A binder for this site on an antibiotic biosynthesis monooxygenase from Alphaproteobacteria faced a mixed chemical problem. Across strands, loops and short stretches of helix, acidic and basic side chains lay among hydrophobic ones. Covering such a surface strips water from polar groups, a cost that has to be repaid with well-placed partners and close packing.

Target sequence: MIARLWRGRATTQAERYYRHATATVFPELAKLRGHRGAWLLRREVDGQTEFLALTLWDSVDAIKAFAGEDISVAIVEPEGQTALSAYDDFAVHYEVAFTTP

Starting nanobody: QVQLVESGGGLVQAGGSLRLACIASGRISSNYQVAWFRQAPGKEREFVAAIILRGGRTYYGESVKGRFTISRDNAKNTVYLQMNRLKPEDTAVYFCAARELQRGDFYSPNADYFWGQGTQVTVSS

Predicted structure:
Amino acid sequence: MIARLWRGRATTQAERYYRHATATVFPELAKLRGHRGAWLLRREVDGQTEFLALTLWDSVDAIKAFAGEDISVAIVEPEGQTALSAYDDFAVHYEVAFTTP
Amino acid sequence: QVQLVESGGGLVQAGGSLRLACIASGRISSNYQVAWFRQAPGKEREFVAAIILRGGRTYYGESVKGRFTISRDNAKNTVYLQMNRLKPEDTAVYFCAARELQRGDFYSPNADYFWGQGTQVTVSS
């Protein structure tokens, strides 16, 4: 099982990004085979809202259905690019070493 | 240092097609994003399309989705914008822009582009 992490920051349009992510991005991910869950985390930092998208996947091949052959490249749709003041160009991947129910 | 030159602009009848080229001088690695923007007189610059050279992922502005296609020719260090079913509202100066993808730090959308000089596209009704 693999965790994929991506970050974005918003100054004035955090609610716009939140609505885009929860209404469009995450519902579409839930349809993909091998997608196992998602969390959209947020915190306030330096006057900005920072989001962290944590998604769980069965395998690299499952992630490729979302991210393409180079899974390290982040997928940031134009609506997200408009709402965010900064974001990761690359997602980071972790093997899930331990989990609890 | 990257320098960008656009070509292929011109006058075209509504419903017609044009193919713009963005030719890079200097080294563009797979870690670059290349984008097209356009600006009509009296209007703000509008995002048109982008391609991330690593993996070939493409993005389109809503007003051009389904009509325009961005692509690359690795052998010629060139990015193309194929513009089909052109409308008078597509009339603008089209700019090619490139930026390097950022590792480890956030990307800020407004800071890091290298810009071409632009090419005029005029669509007559």

All structures and outcomes here came from computed predictions, and no affinity was measured. Numbering runs sequentially along each chain, without an antibody numbering scheme. Each step made substitutions in the template, meaning the best design so far, and was judged against it.

## Step 1: R103I/F106W

In the binder's CDR3, R103 lay against target F90, while F106 covered a strand patch of R7, G8, R9, E50, A86 and Y87. The predicted call for R103I/F106W was that binding stayed about flat, and the template was kept. Both new residues touched the same partners, and binder R54 also reached F90. Similar packing probably explained the similar result.

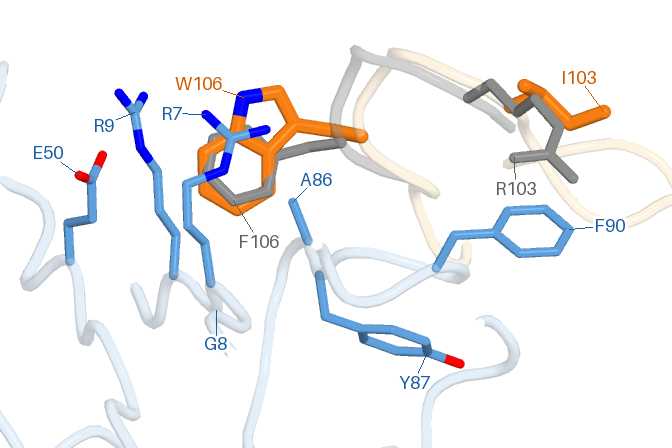
R103I/F106W near target R7, R9, Y87 and F90, with old side chains gray, new ones orange and target residues blue. Only one of the repeated predictions is pictured each time, with dashes for its possible hydrogen bonds; some don't hold up in repeat predictions, and the text doesn't count them.

## Step 2: R57P/L101S

Binder R57, in CDR2, rested on target I75, and L101, in CDR3, on D89 and F90. The binder with R57P/L101S was a weaker predicted hit than the template. No reliable pose emerged. Proline restricts the backbone and serine offers little hydrophobic surface, so either could have been responsible.

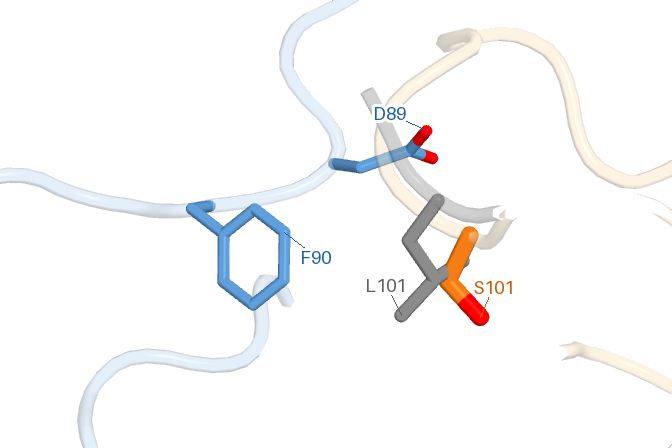
L101S beside target D89 and F90, overlaid on the template's pose.

## Step 3: L101Q/F106L

Binder L101 touched target D89 and F90, and F106 spanned the strand patch. Against the template, L101Q/F106L was computed to be weaker. Its placement was uncertain. A polar amide may have suited F90 less than leucine did, although the loss of the ring at 106 confounded that reading.

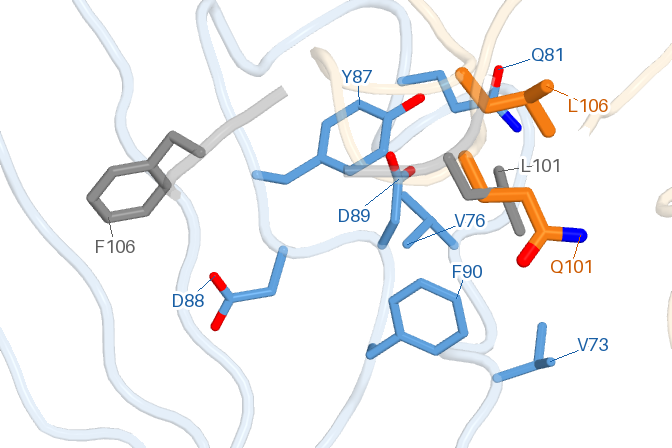
L101Q/F106L near target Y87, D88, D89 and F90, overlaid on the template's pose.

## Step 4: L101Q/F106Q/Y107K

Alongside those same L101 and F106 contacts, binder Y107 packed against target Y87 and D89 and paired its backbone with that of Y87. The modelled effect of L101Q/F106Q/Y107K was unfavorable for binding. Again no pose was dependable. Making so much of CDR3 polar plausibly cost packing, and every variant that replaced L101 had lost ground.

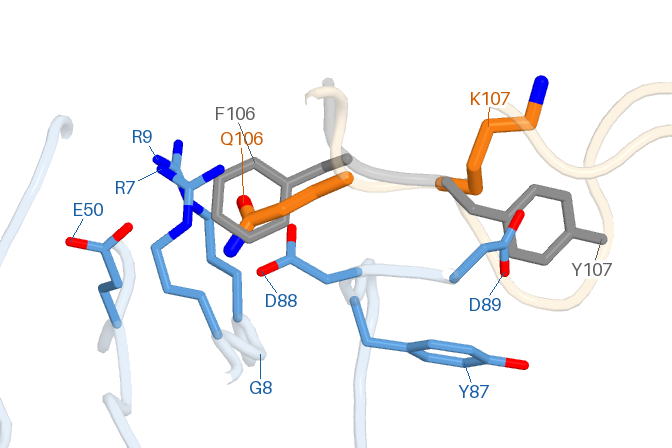
F106Q/Y107K near target R7, R9, E50, Y87 and D89.

## Step 5: Q33K/Y107P

Binder Q33, in CDR1, had no consistent partner, whereas Y107 had its backbone bond to target Y87 and packed on Y87 and D89. Q33K/Y107P appeared to improve predicted binding and became the template. K33 hydrogen-bonded to target Q81. P107 still touched Y87 but lost the backbone bond, and binder I52 left target V73. Lysine's reach or a stiffer loop might have outweighed those losses.

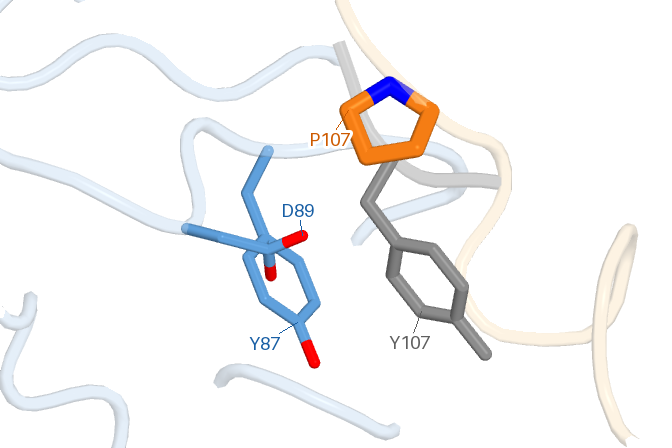
Y107P beside target Y87 and D89.

## Step 6: R57Y/Y59Q/R99T

In CDR2, binder R57 bonded to the target's F66 backbone and touched I75, while Y59 bonded to the V76 backbone and covered V76, E77 and P78. R99, in CDR3, hydrogen-bonded to Y87 and formed a salt bridge with D89. The call for R57Y/Y59Q/R99T was that predicted binding fell sharply. With no trustworthy pose and several anchors changed together, the loss could not be apportioned.

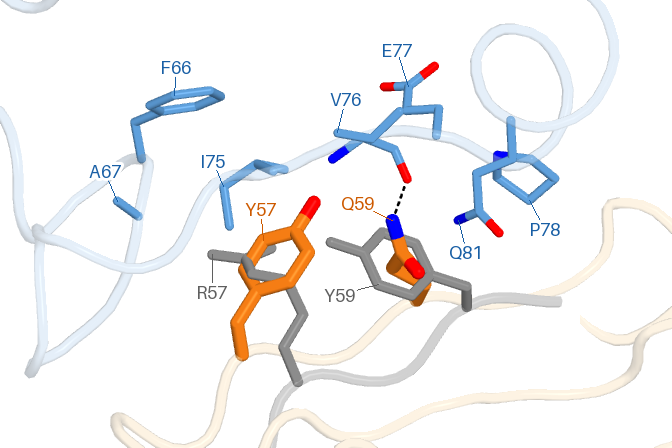
R57Y/Y59Q near target F66, I75, V76, E77 and P78.

## Step 7: F106M/S108V

Binder F106 covered the strand patch and target D88, while S108, also in CDR3, only grazed A86. The binder with F106M/S108V was a stronger predicted hit and became the template. M106 merely brushed R7, R9 and D88, but V108 paired its backbone with Y87 and packed against D89. Binder P107 reached R7 and R9, and the D105 backbone bonded to R7. The loop seemed to have resettled, with strand-favoring valine perhaps supporting the restored backbone pairing.

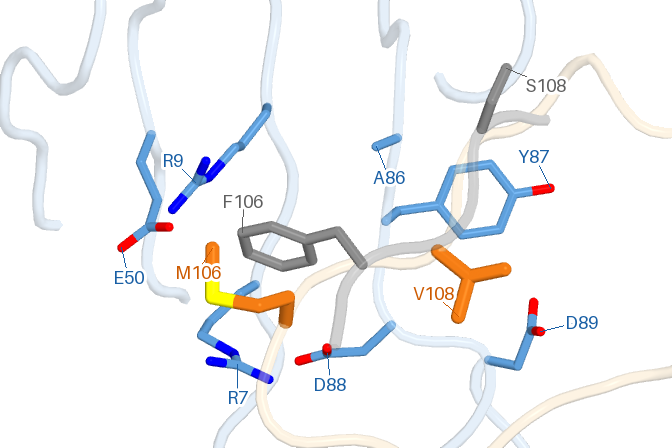
F106M/S108V near target R7, R9, A86, Y87 and D89.

## Step 8: R99L

Binder R99 formed a salt bridge with target D89. Against the template, R99L was predicted to be far weaker. No convincing pose remained. Because this substitution came alone, it pointed to the arginine itself: leucine is shorter and uncharged, and probably left the carboxylate without its partner.

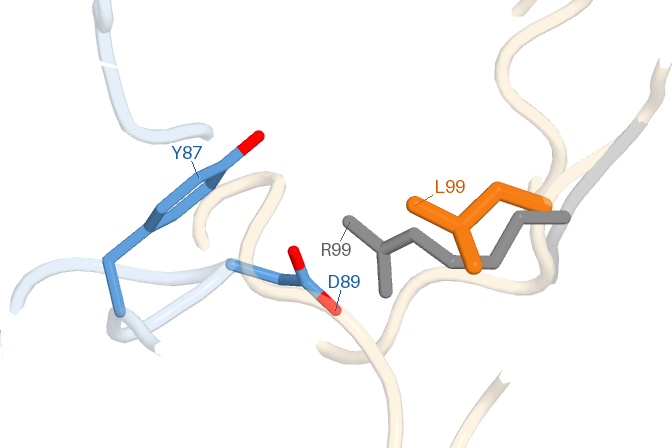
R99L near target Y87 and D89, overlaid on the template's pose.

## Step 9: Y59S/R103G

Binder Y59 lay over target V76, E77 and P78 and bonded to the V76 backbone, and R103 touched F90. The computed effect of Y59S/R103G was strongly unfavorable for binding. The complex could not be placed reliably. Serine keeps a hydroxyl but lacks tyrosine's reach and ring, while glycine removes the side chain and loosens the loop; either might have hurt.

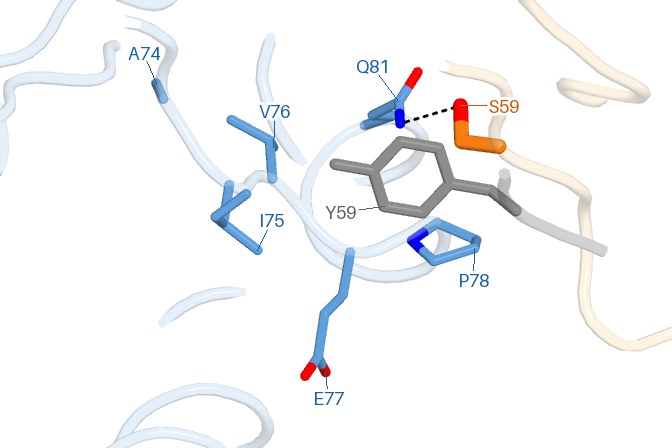
Y59S near target V76, E77 and P78.

## Step 10: N31D/Y59R

Binder N31, in CDR1, had no steady contact, while Y59 held the target's V76 to P78 stretch. N31D/Y59R appeared to impair predicted binding severely. The pose was unresolved. Arginine might look attractive beside target E77, but perhaps could not replace a ring lying against proline. The added charge at 31 could also have contributed.

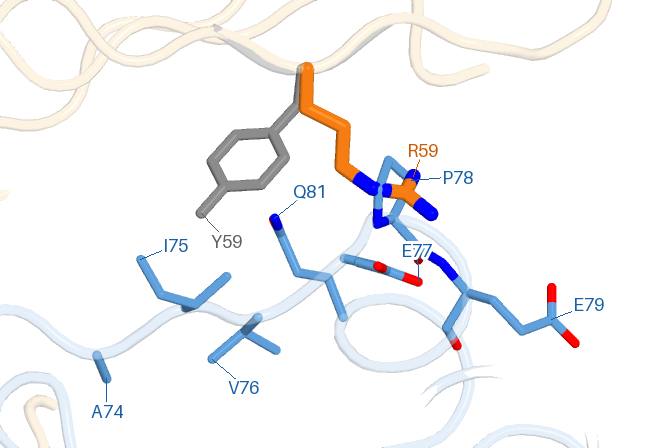
Y59R near target V76, E77, P78 and E79, overlaid on the template's pose.

## Step 11: D105E

Binder D105, in CDR3, used its backbone to hydrogen-bond to target R7. The call for D105E was that modelled binding went down. E105 kept both that bond and the negative charge, so the contacts did not explain the decline.

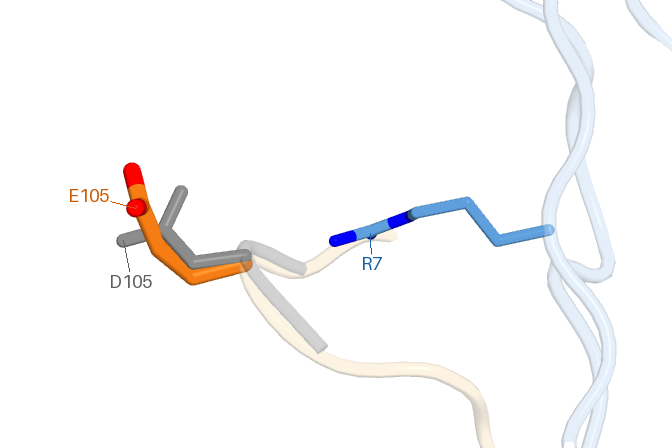
D105E beside target R7.

## Step 12: Y59W/R103L

Binder Y59 supplied ring packing and a hydrogen bond around target V76, and R103 leaned on F90. The binder with Y59W/R103L was a much weaker predicted hit. It had no credible pose. Isoleucine had been tolerated at 103 in step 1, so suspicion fell on tryptophan, which is bulkier than tyrosine and lacks its hydroxyl, though it was not tested alone.

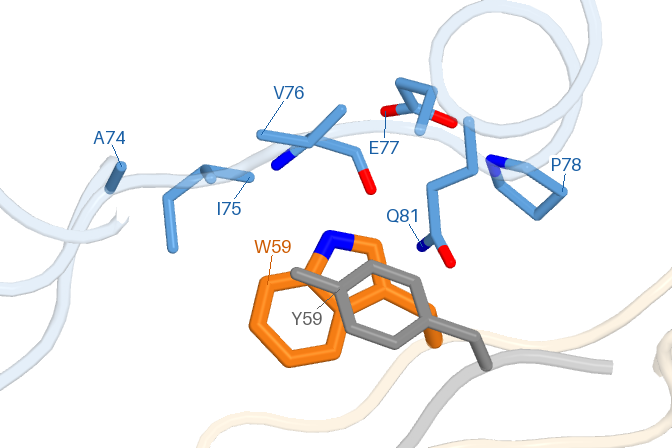
Y59W near target I75, V76, E77 and P78.

## Step 13: P107Y

Binder P107 packed against target R7, R9, A86 and Y87. Against the template, P107Y was about equivalent in predicted binding, so proline stayed. Tyrosine recovered its backbone bond to Y87 and its packing on Y87 and D89. Binder G104 replaced D105 in bonding to R7, and I52 regained V73, but K33 lost a bond to Y87 and R54 left F90. These trades seemed to cancel.

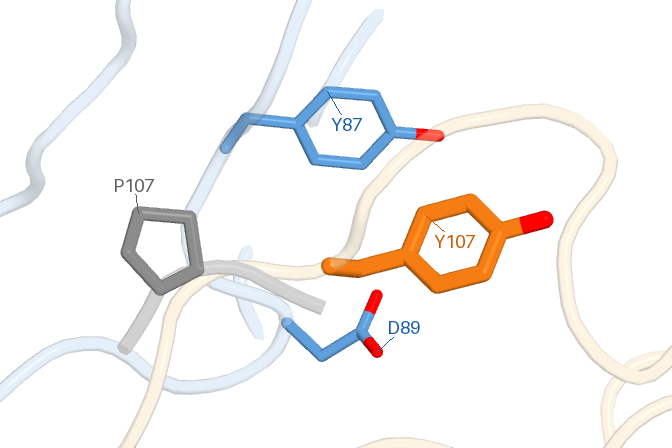
P107Y beside target Y87 and D89, with the template overlaid on the new pose.

## Step 14: V108W

Binder V108 paired its backbone with target Y87 and touched D89. The predicted effect of V108W was unfavorable for binding. W108 covered R7, R9, A86 and Y87 and hydrogen-bonded to E50, but the pose shifted and the backbone pairing disappeared. Binder K33 traded Q81 for D89, F47 reached Q81 and T82, and R54 lost V73 and its salt bridge with D70. Accommodating the large ring apparently cost more than its contacts returned.

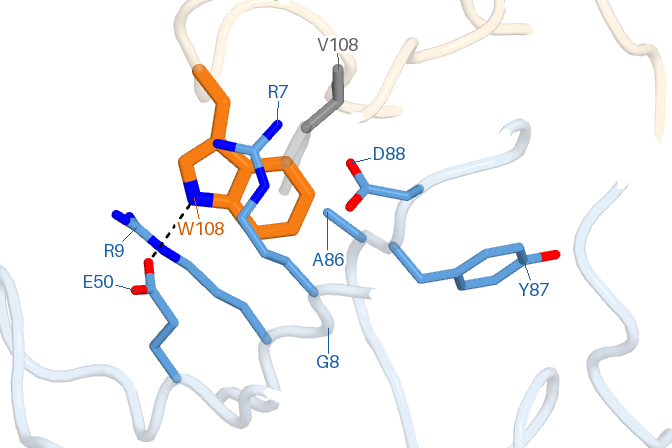
V108W near target R7, R9, E50 and Y87, with the template overlaid on the new pose.

## Step 15: Q102F

Binder Q102, in CDR3, bonded to target D89 through its backbone. Q102F appeared to impair computed binding greatly. No reliable pose was found. Even a backbone contact can depend on the side chain, and a rigid hydrophobic ring may have disturbed the loop beside this acid.

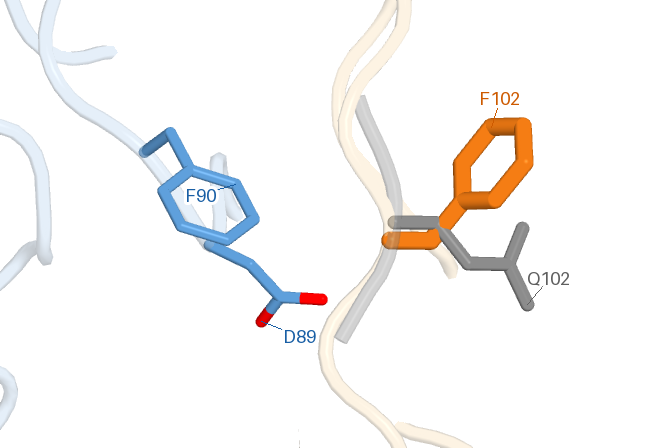
Q102F beside target D89 and F90.

## Step 16: Q102N

The template still had Q102 and its backbone bond to target D89. The call for Q102N was that predicted binding dropped steeply. This pose was also uncertain. Asparagine retains the amide but is a methylene shorter, suggesting that length or backbone preference mattered as well as polarity.

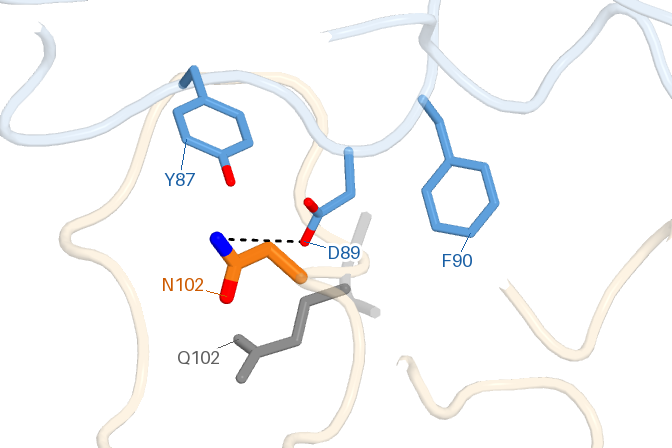
Q102N near target Y87, D89 and F90.

## Step 17: N110Q

Binder N110, in CDR3, paired its backbone with target S85, hydrogen-bonded to the Q81 backbone and to Y87, and packed on Y87. The binder with N110Q was a stronger predicted hit and became the template. Q110 gave up Q81 but kept the S85 and Y87 bonds, packed along S85, A86 and Y87, and added a hydrogen bond to D89. The extra methylene probably let the amide reach farther along the strand.

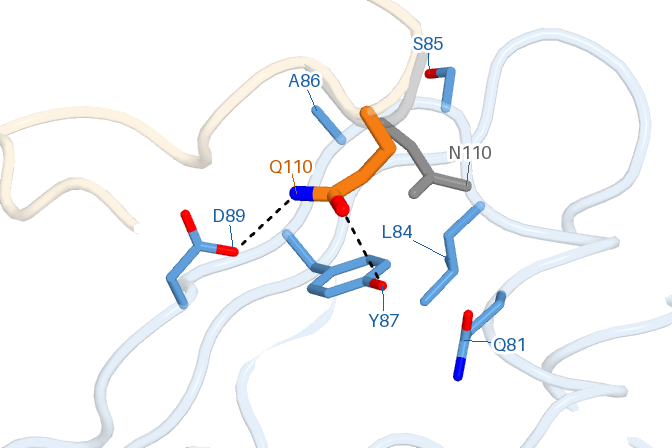
N110Q near target Q81, S85, A86, Y87 and D89.

## Step 18: D105K/V108H

The backbone of binder D105 bonded to target R7, while V108 paired with Y87 and touched D89. Against the template, D105K/V108H was modelled as weaker. K105 only skimmed Y87, D88 and D89, and H108 moved to S85. Binder M106 settled on R7, G8 and R9 as P107 left both arginines, and R54 lost F90. As with tryptophan, a ring at 108 coincided with lost backbone pairing, a plausible cause.

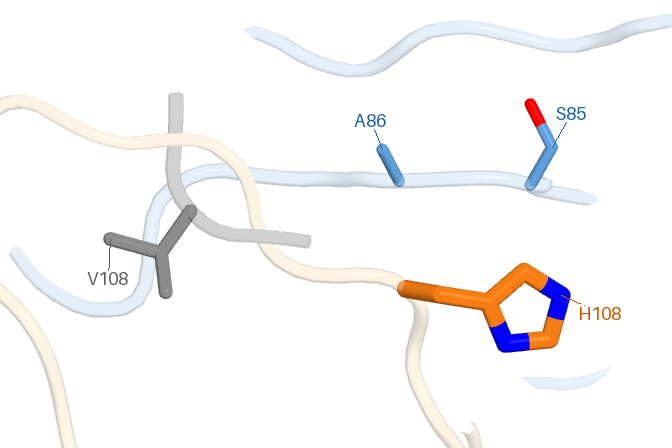
V108H beside target S85 and A86, with the template overlaid on the new pose.

## Step 19: Q102R/D105K/M106N

Binder Q102 and D105 made backbone bonds to target D89 and R7 respectively, and M106 lightly touched R7, R9 and D88. The computed effect of Q102R/D105K/M106N was favorable for binding, and it became the template. R102 and K105 preserved those backbone bonds, while N106 hydrogen-bonded to R9. That bond, or added positive charge near target D88 and D89, might have helped, but no substitution could be credited alone.

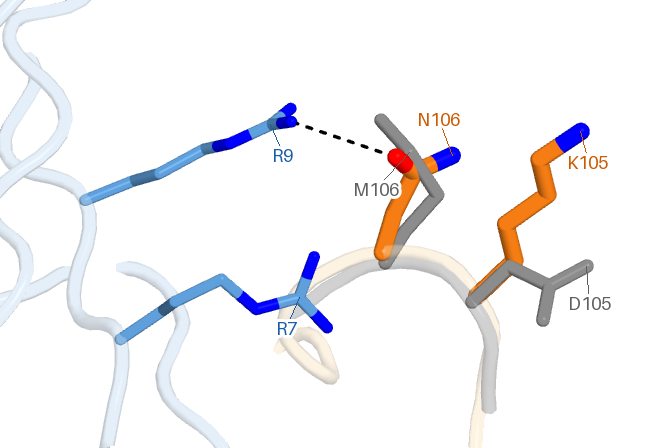
D105K/M106N beside target R7 and R9.

## What the target wanted

The design from step 19 was the best overall, with a confidently modelled interface and far better predicted binding than the start. It carried Q33K/Q102R/D105K/F106N/Y107P/S108V/N110Q.

Final nanobody: QVQLVESGGGLVQAGGSLRLACIASGRISSNYKVAWFRQAPGKEREFVAAIILRGGRTYYGESVKGRFTISRDNAKNTVYLQMNRLKPEDTAVYFCAARELRRGKNPVPQADYFWGQGTQVTVSS

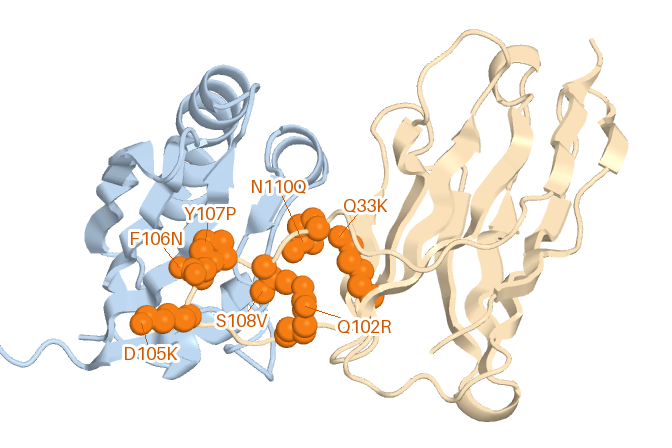
The final complex, with the target pale blue, the binder pale orange and side chains that differ from the start as orange spheres.

The predictions favored a CDR3 that paired with the target's backbone at S85 and Y87, using compact valine at binder 108 and the longer amide of glutamine at 110. Around target D89 and F90, they favored arginine at 99, leucine at 101 and a long, flexible, polar side chain at 102. Near R7 and R9, backbone bonds and a polar residue at 106 could serve without an aromatic ring, and 107 accepted proline or tyrosine.

Elsewhere, the favored design set binder K33 against target Q81 and Y87, R54 against D70, R57 against F66 and I75, and Y59 over V76 to P78. Every replacement of Y59 or L101 fared worse, though always alongside other substitutions. The predictions argued most directly against losing the arginine at 99, placing phenylalanine or asparagine at 102, lengthening the acid at 105, and putting a bulky ring at 108.